Client: The target is a hemerythrin-like domain-containing protein from Rhodospirillales: MPVLQWDDGLNVGVGFMDADHVVAAEQINGLADAADAAQRASLLAAFIDHCRHHFAREEGLMEKTGFFALGCHRGEHQRVLSELADVQAKLAAGESVDSYFRDDLPNWLMIHRNTMDAITAEFARSAGYTE

The starting nanobody, numbered sequentially, is: QLQLVETGGGLVKPGGSLRLSCVVSGFLYNVYFMAWVRQAPGKELEWVSSILQPFGYIYYEDSVKGRFTISTDNAKNTLYLQMSSLKPEDTAVYYCARFGETEKNGYRLHWGQGTQVTVSS

Computed backbone of the complex, before any changes:
């Protein structure tokens, strides 16, 4: 069973966010099941790149809609990117990072979606965003 | 029914301190975002501080860093905001807000009624 099972019940109701979350979930599953360190390193670089693009789009939405907790949400984005960079260095050094990809990262995505992303989407809709 | 009740507001001189409490009652899920948000007269809502559970990640608006401390007491289902070195610009109604899954499988933002903080010489 994959570490993340994504379905429509997990959508937040903003199209680009939902689409980006599906990709993120697939990437996290790939990271958890990576065959070796080289494959995991390649997948991690792609995931970090996806996160940078996704976070920039979310932050743009928050700015456009005047979301009152933009600073909090952006701060969490910065924290997780720093964490991913640290994990990337550990992987390159040959350290074990298996539990991070099998447990910590999937749990982070679910909680981030359930809290910060969901309230961002709900607030955007209340401000008239329809996409 | 989820309810949030703020207490601890009042009148205080510049440089003073206050501790706000937000007691949360009703059905609670383990994963939630809680925040202190304030609104000064005639101004928009301003986020002050928040905590993301169960990770315990804590965030502060720049203007309150070093002066305000957010914390929780999970046994009492209470969120706190310890405010020190208070300034006139901190005058506002302070709201407790919680976002998380509800008993109806939806995500809802809940607000308390607010507590007035007035910082005046």
């Amino acid at each position: 069973m994959p570490v993340l099972q994504w379905d429509d019940g997990l959508n937040v109701g903003v199209g680009f966010m939902d689409a980006d979350h599906v990709v993120a979930a697939e990437q996290i599953n790939g990271l958890a099941d990576a065959a070796d360190a080289a494959q995991r390193a390649s997948l991690l670089a792609a995931f970090i790149d996806h996160c940078r693009h996704h976070f920039a789009r979310e932050e743009g939405l928050m700015e456009k809609t005047g979301f009152f907790a933009l600073g909090c949400h952006r701060g969490e984005h910065q924290r997780v990117l720093s964490e991913l960079a640290d994990v990337q260095a550990k992987l390159a050094a040959g350290e074990s990072v298996d539990s991070y990809f099998r447990d910590d990262l999937p749990n982070w995505l679910m909680i981030h979606r359930n809290t910060m992303d969901a309230i961002t989407a709900e607030f955007a809709r209340s401000a008239g965003y329809t996409e | 029914q989820l309810q949030l009740v703020e207490t601890g507001g009042g009148l205080v001189k510049p440089g003073g301190s206050l501790r706000l409490s937000c007691v949360v009652s009703g059905f609670l899920y383990n994963v939630y975002f809680m925040a202190w948000v304030r609104q000064a007269p005639g101004k928009e809502l301003e986020w002050v501080s928040s905590i993301l559970q169960p990770f315990g990640y804590i965030y502060y608006e720049d203007s309150v860093k070093g002066r305000f401390t957010i914390s929780t007491d999970n046994a009492k289902n209470t969120l706190y905001l310890q405010m020190s070195s208070l300034k006139p610009e901190d005058t506002a109604v302070y709201y407790c807000a919680r976002f998380g899954e509800t008993e109806k499988n939806g995500y809802r933002l809940h607000w308390g009624q607010g507590t007035q903080v007035t910082v005046s010489s």

Consultant: The structures here are modeled, so every effect on binding is a prediction, not a measurement.

Client: The first round changes L to V at position 109, in CDR3, where the leucine touches target F68. Does the binder attach better?

Consultant: No, it is predicted to attach about as before, so L109 stays. The valine meets target I119 instead, perhaps an even trade of hydrophobic contacts.

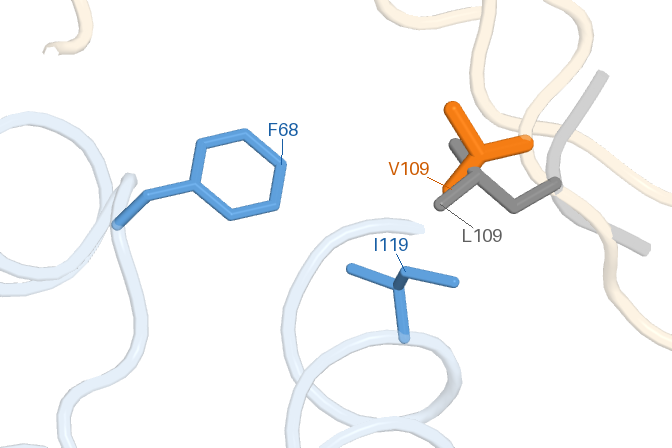
L to V at position 109, with the old side chain gray, the new one orange, and target F68 and I119 blue. Only one of the repeated predictions is pictured each time, with dashes for its possible hydrogen bonds; the text goes by what most predictions agree on, which may be fewer bonds.

Client: Binder L52, in CDR2, rests against target T115 and M116. Is L to I at position 52 likely to gain or lose affinity?

Consultant: Likely to gain, making this the current lead. Isoleucine keeps both contacts and adds target C72 and E76, so its branching probably fits better between these helices.

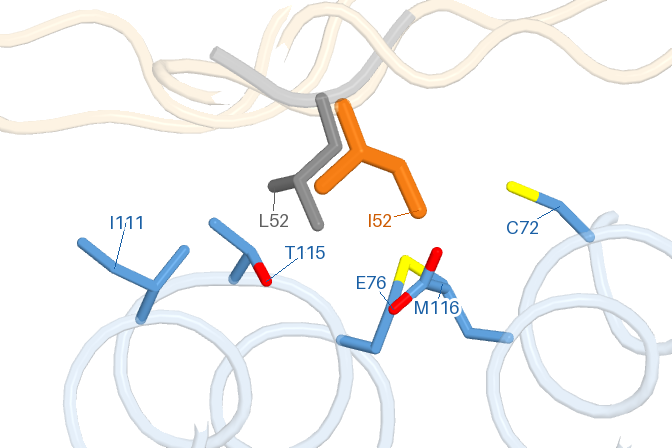
L to I at position 52, with target C72, E76, T115 and M116.

Client: Binder L109 now touches target F68 and I119, with a backbone hydrogen bond to E122. Is binding lower or higher after L to W at position 109?

Consultant: Lower, by prediction. Tryptophan keeps the packing but loses the hydrogen bond, while binder F33 leaves target F68 and binder I52 leaves target E76. Its bulk may shift the interface.

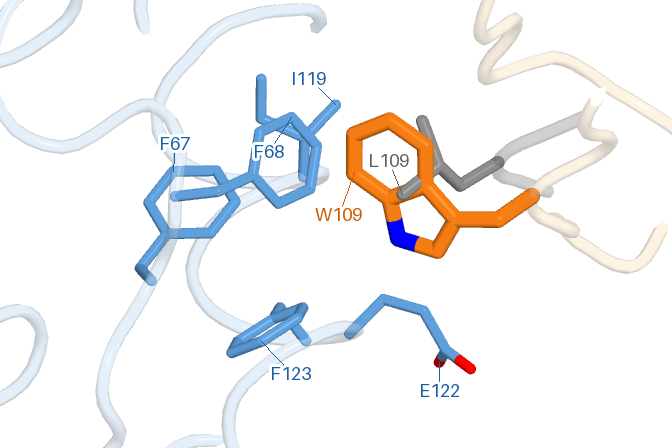
L to W at position 109, with target F68, I119 and E122.

Client: Binder S50, in CDR2, only grazes target C72. Does S to W at position 50 improve attachment?

Consultant: No, predicted attachment is far weaker, and no reliable binding pose emerges. There is probably too little room for the large ring.

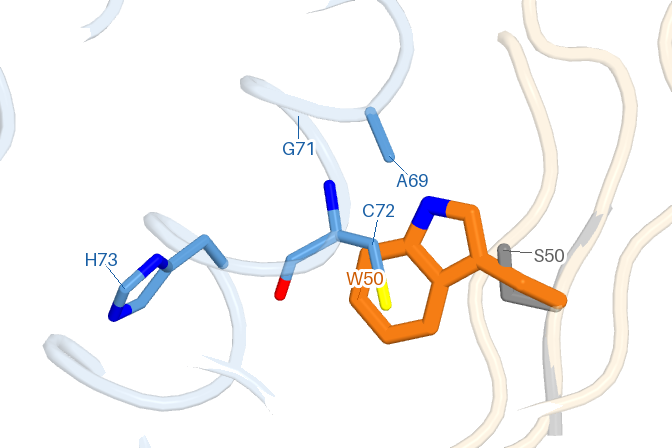
S to W at position 50, overlaid on the earlier pose, with target A69, G71 and C72.

Client: Binder T102, in CDR3, has no consistent target contact. Should T to V at position 102 gain or lose affinity?

Consultant: Likely neither; predicted affinity holds, and T102 stays. Valine finds no lasting partner either.

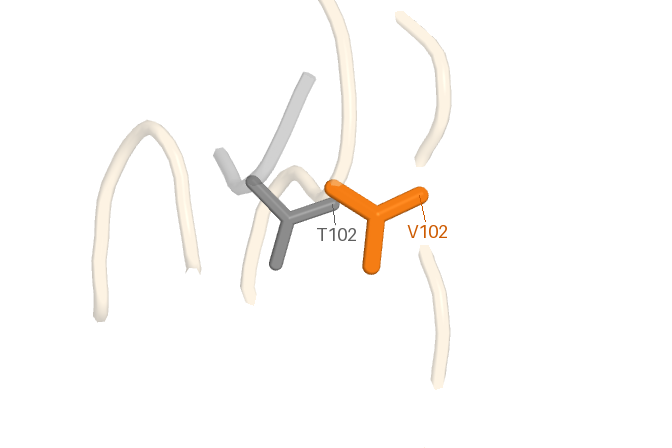
T to V at position 102, with no target residue close enough to draw.

Client: The next round pairs S to R at position 50 with F to G at position 99. The serine brushes target C72, and the CDR3 phenylalanine covers target A118 and I119. Is binding lower or higher?

Consultant: Far lower in the prediction, with no dependable pose. Crowding by arginine or loss of the aromatic packing could each be responsible.

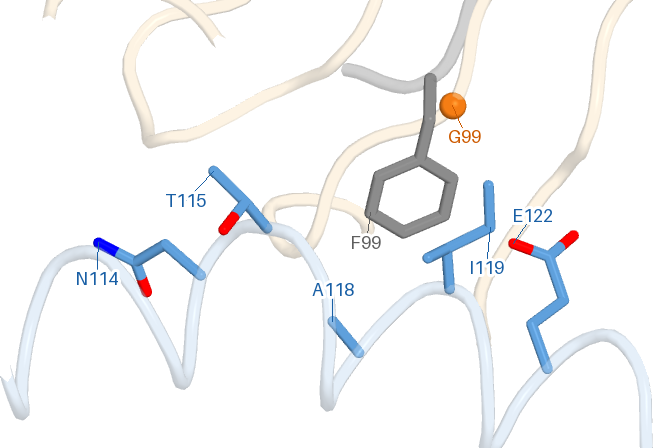
F to G at position 99, overlaid on the earlier pose, with target A118, I119 and E122.

Client: Binder K104, in CDR3, lacks a regular target partner. Does K to P at position 104 help attachment?

Consultant: No, modeled attachment is about the same, and K104 stays. Proline also makes no lasting contact, suggesting this position lies outside the interface.

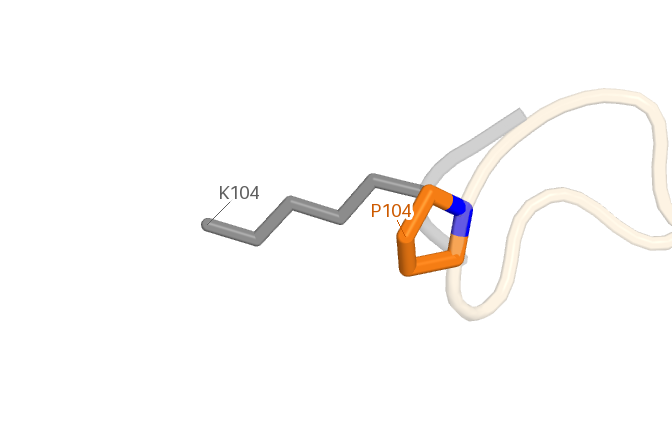
K to P at position 104, with no target residue close enough to draw.

Client: Binder Y57, in CDR2, leans on target R79 and hydrogen-bonds to it. Would Y to E at position 57 gain or lose affinity?

Consultant: It is expected to lose a great deal, and its pose is uncertain. Glutamate could in principle pair with target R79, but nearby target E76 may repel it.

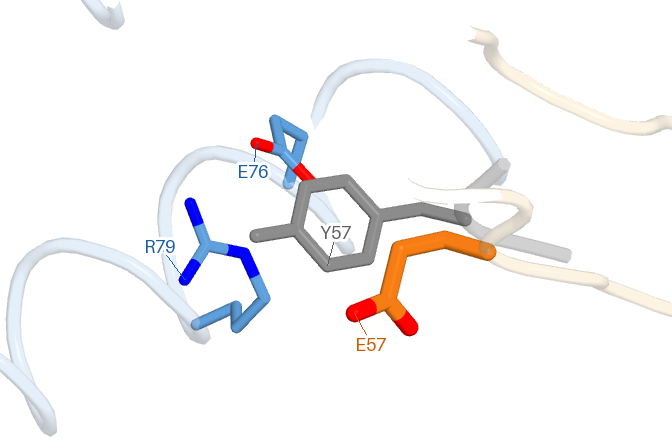
Y to E at position 57, with target E76 and R79.

Client: Binder I52 contacts target C72, E76, T115 and M116. Is binding lower or higher after I to P at position 52?

Consultant: Much lower, as modeled, without a convincing pose. Proline probably fills the space poorly and may distort the CDR2 backbone.

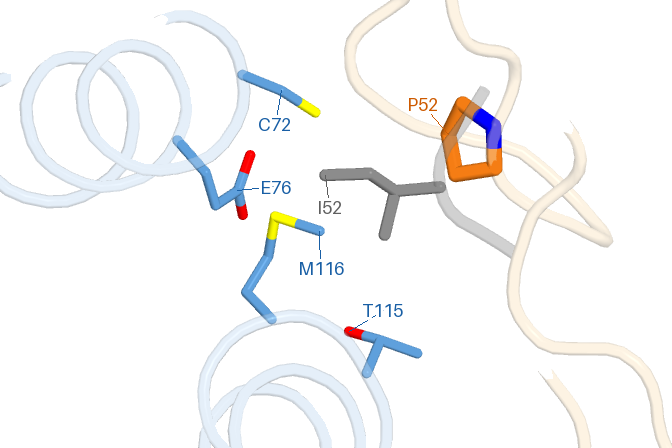
I to P at position 52, with target C72, E76, T115 and M116.

Client: Binder V31, in CDR1, makes no persistent target contact. Does the binder attach better after V to E at position 31?

Consultant: Yes, it is predicted to attach far better, and this becomes the current lead. Glutamate lies against target I111 and hydrogen-bonds to N114, probably providing a new anchor. Binder F33, F55 and F99 gain contacts with target C72, N107 and T115, respectively, although binder Y32 loses its packing against target N114 and T115.

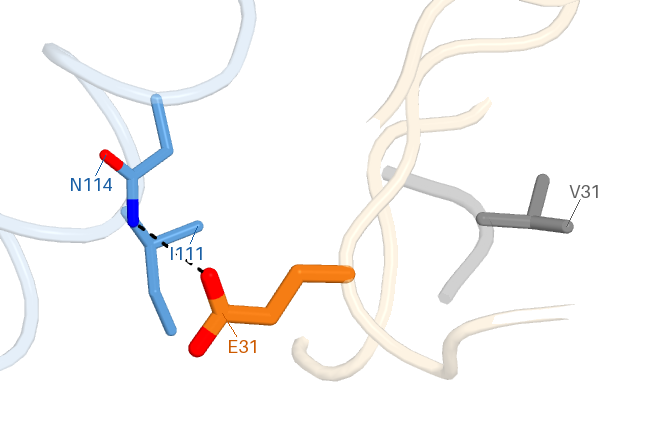
V to E at position 31, with the old binder overlaid on the new pose beside target I111 and N114.

Client: Binder Y59, in CDR2, touches target C72, G75 and E76, hydrogen-bonding to E76. Binder Y107, in CDR3, touches and hydrogen-bonds to target N114. How does affinity fare with Y to N at position 59 plus Y to P at position 107?

Consultant: A large loss is predicted. Asparagine keeps the hydrogen bond but stops packing against target E76. Proline gives up target N114 and merely skims E122, while binder F55 loses target W108. Either missing tyrosine could matter.

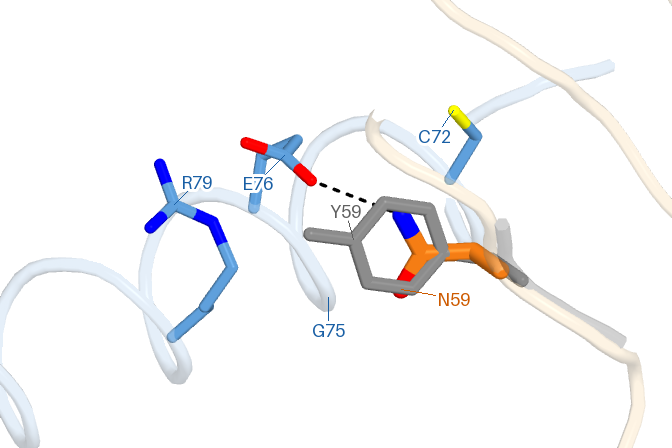
Y to N at position 59, with target C72, G75 and E76.

Client: Binder Y57 now touches target E76 and R79, hydrogen-bonding to R79, while G106 in CDR3 has no stable contact. Is binding lower or higher with Y to R at position 57 and G to D at position 106?

Consultant: Higher, by prediction, and both enter the current lead. Arginine forms a salt bridge with target E76, despite the like charge of nearby R79. Binder Y59 gains hydrogen bonds to the target backbone at G75 and E76. The aspartate finds no steady partner, so the contacts change around the arginine, but this round cannot separate the substitutions.

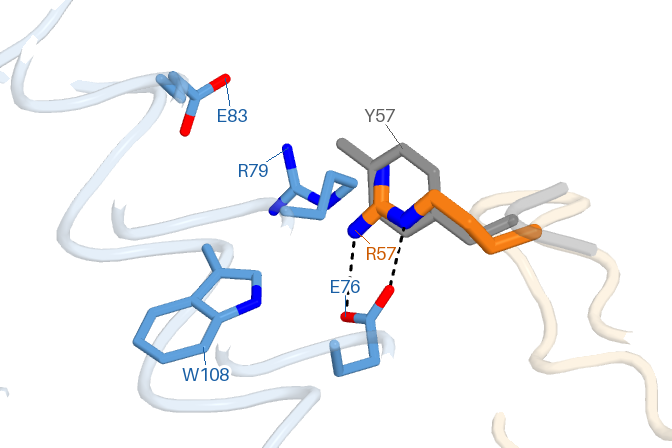
Y to R at position 57, with target E76 and R79.

Client: Binder R57 now touches target R79 and pairs with E76. Does R to N at position 57 improve attachment?

Consultant: No, it is expected to attach less well. Asparagine hydrogen-bonds to target E76, but the salt bridge, the R79 contact and binder Y59's bonds to the target backbone disappear. It may be too short to span this site.

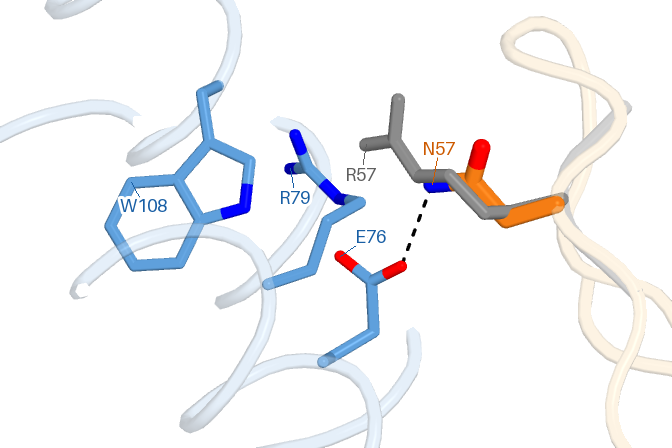
R to N at position 57, with target E76, R79 and W108.

Client: Binder Y32, in CDR1, just brushes target T115, and binder L109 meets target F68 and I119. Is affinity likely to rise or fall with Y to L at position 32 and L to I at position 109?

Consultant: It is predicted to fall sharply. The new leucine has no consistent contact, while isoleucine keeps both partners. Binder F33 shifts from target F68 and A69 toward T115, and binder I52 loses target C72, though binder F99 and Y107 gain contacts. Either substitution might unsettle the central packing.

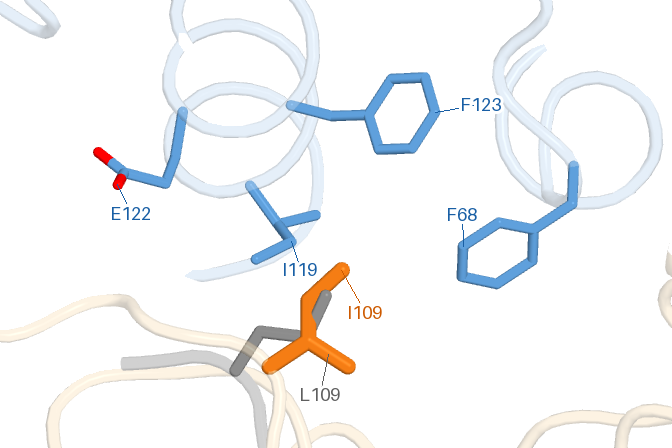
L to I at position 109, with target F68 and I119.

Client: Binder F33, in CDR1, nestles among target F68, A69, C72, M116 and I119, and binder R57 meets target E76 and R79. Is binding lower or higher after F to L at position 33 and R to W at position 57?

Consultant: Far lower, as computed. Leucine only grazes target T115 and M116, and tryptophan turns to target W108 and I111. Binder I52 and P54 also lose contacts. A less filled center and the missing salt bridge may both contribute.

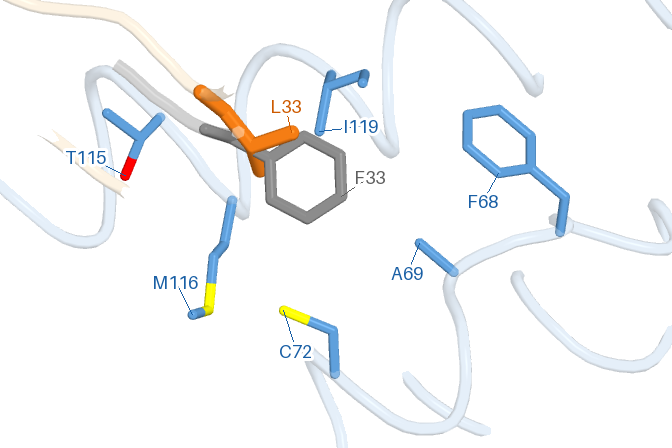
F to L at position 33, with target F68, A69, C72, M116 and I119.

Client: Binder F55, in CDR2, lies against target W108 and I111, and binder R57 still pairs with target E76. Does F to L at position 55 with R to Y at position 57 improve attachment?

Consultant: No, predicted attachment is about as before, so the current lead stands. Leucine keeps both contacts, and tyrosine touches and hydrogen-bonds to target R79, though binder Y59 loses its bonds to the target backbone. The salt bridge seems dispensable in this combination.

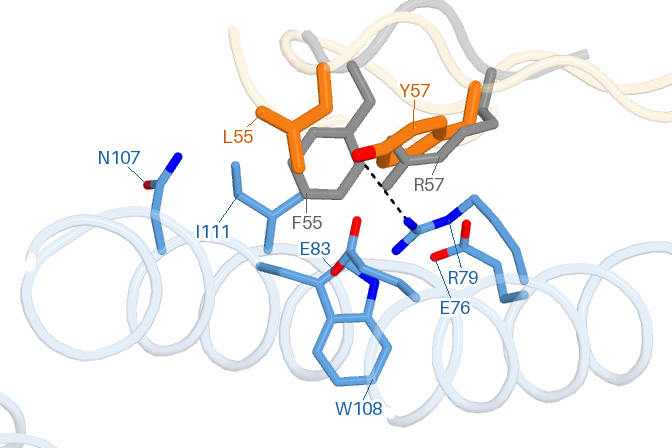
F to L at position 55 and R to Y at position 57, with target E76, R79, W108 and I111.

Client: Starting from those same F55 and R57 contacts, would F to Y at position 55 with R to N at position 57 gain or lose affinity?

Consultant: It is expected to lose heavily. Tyrosine keeps the packing and hydrogen-bonds to the target backbone at N107 and W108. Asparagine offers only a hydrogen bond to target E76, and binder Y59 again loses its bonds to the target backbone. Asparagine alone is already unfavorable, but the contacts don't clearly explain the larger drop.

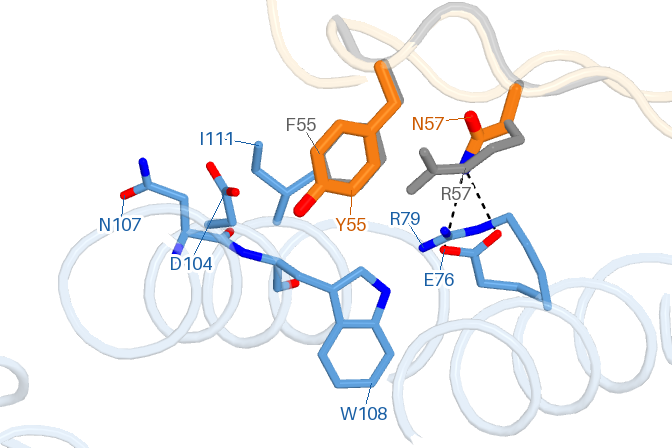
F to Y at position 55 and R to N at position 57, with target E76, N107, W108 and I111.

Client: Which design comes out best?

Consultant: The one carrying E31, I52, R57 and D106, which is predicted to bind far better than the start: QLQLVETGGGLVKPGGSLRLSCVVSGFLYNEYFMAWVRQAPGKELEWVSSIIQPFGRIYYEDSVKGRFTISTDNAKNTLYLQMSSLKPEDTAVYYCARFGETEKNDYRLHWGQGTQVTVSS

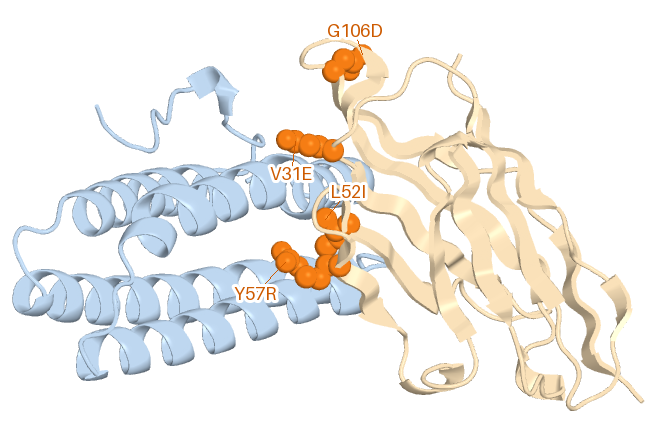
The final complex, with the target pale blue, the binder pale orange and the substituted side chains as orange spheres.

Client: What does this target want from a binder?

Consultant: The predictions favor a snug hydrophobic center, with binder F33, W47, I52, F99 and L109 covering target F68, A69, C72, M116 and I119. Isoleucine suits position 52, a medium aliphatic side chain suits 109, and small serine suits 50.

Around that center, they favor glutamate at 31 to reach target N114, a hydrophobic side chain at 55 against target W108 and I111, and arginine or perhaps tyrosine at 57 beside target E76 and R79. The aromatics at binder 32, 33, 59, 99 and 107 seem worth keeping, though that evidence comes only from paired substitutions.

They disfavor bulk at 50, tryptophan at 109, proline at 52, and glutamate or asparagine at 57.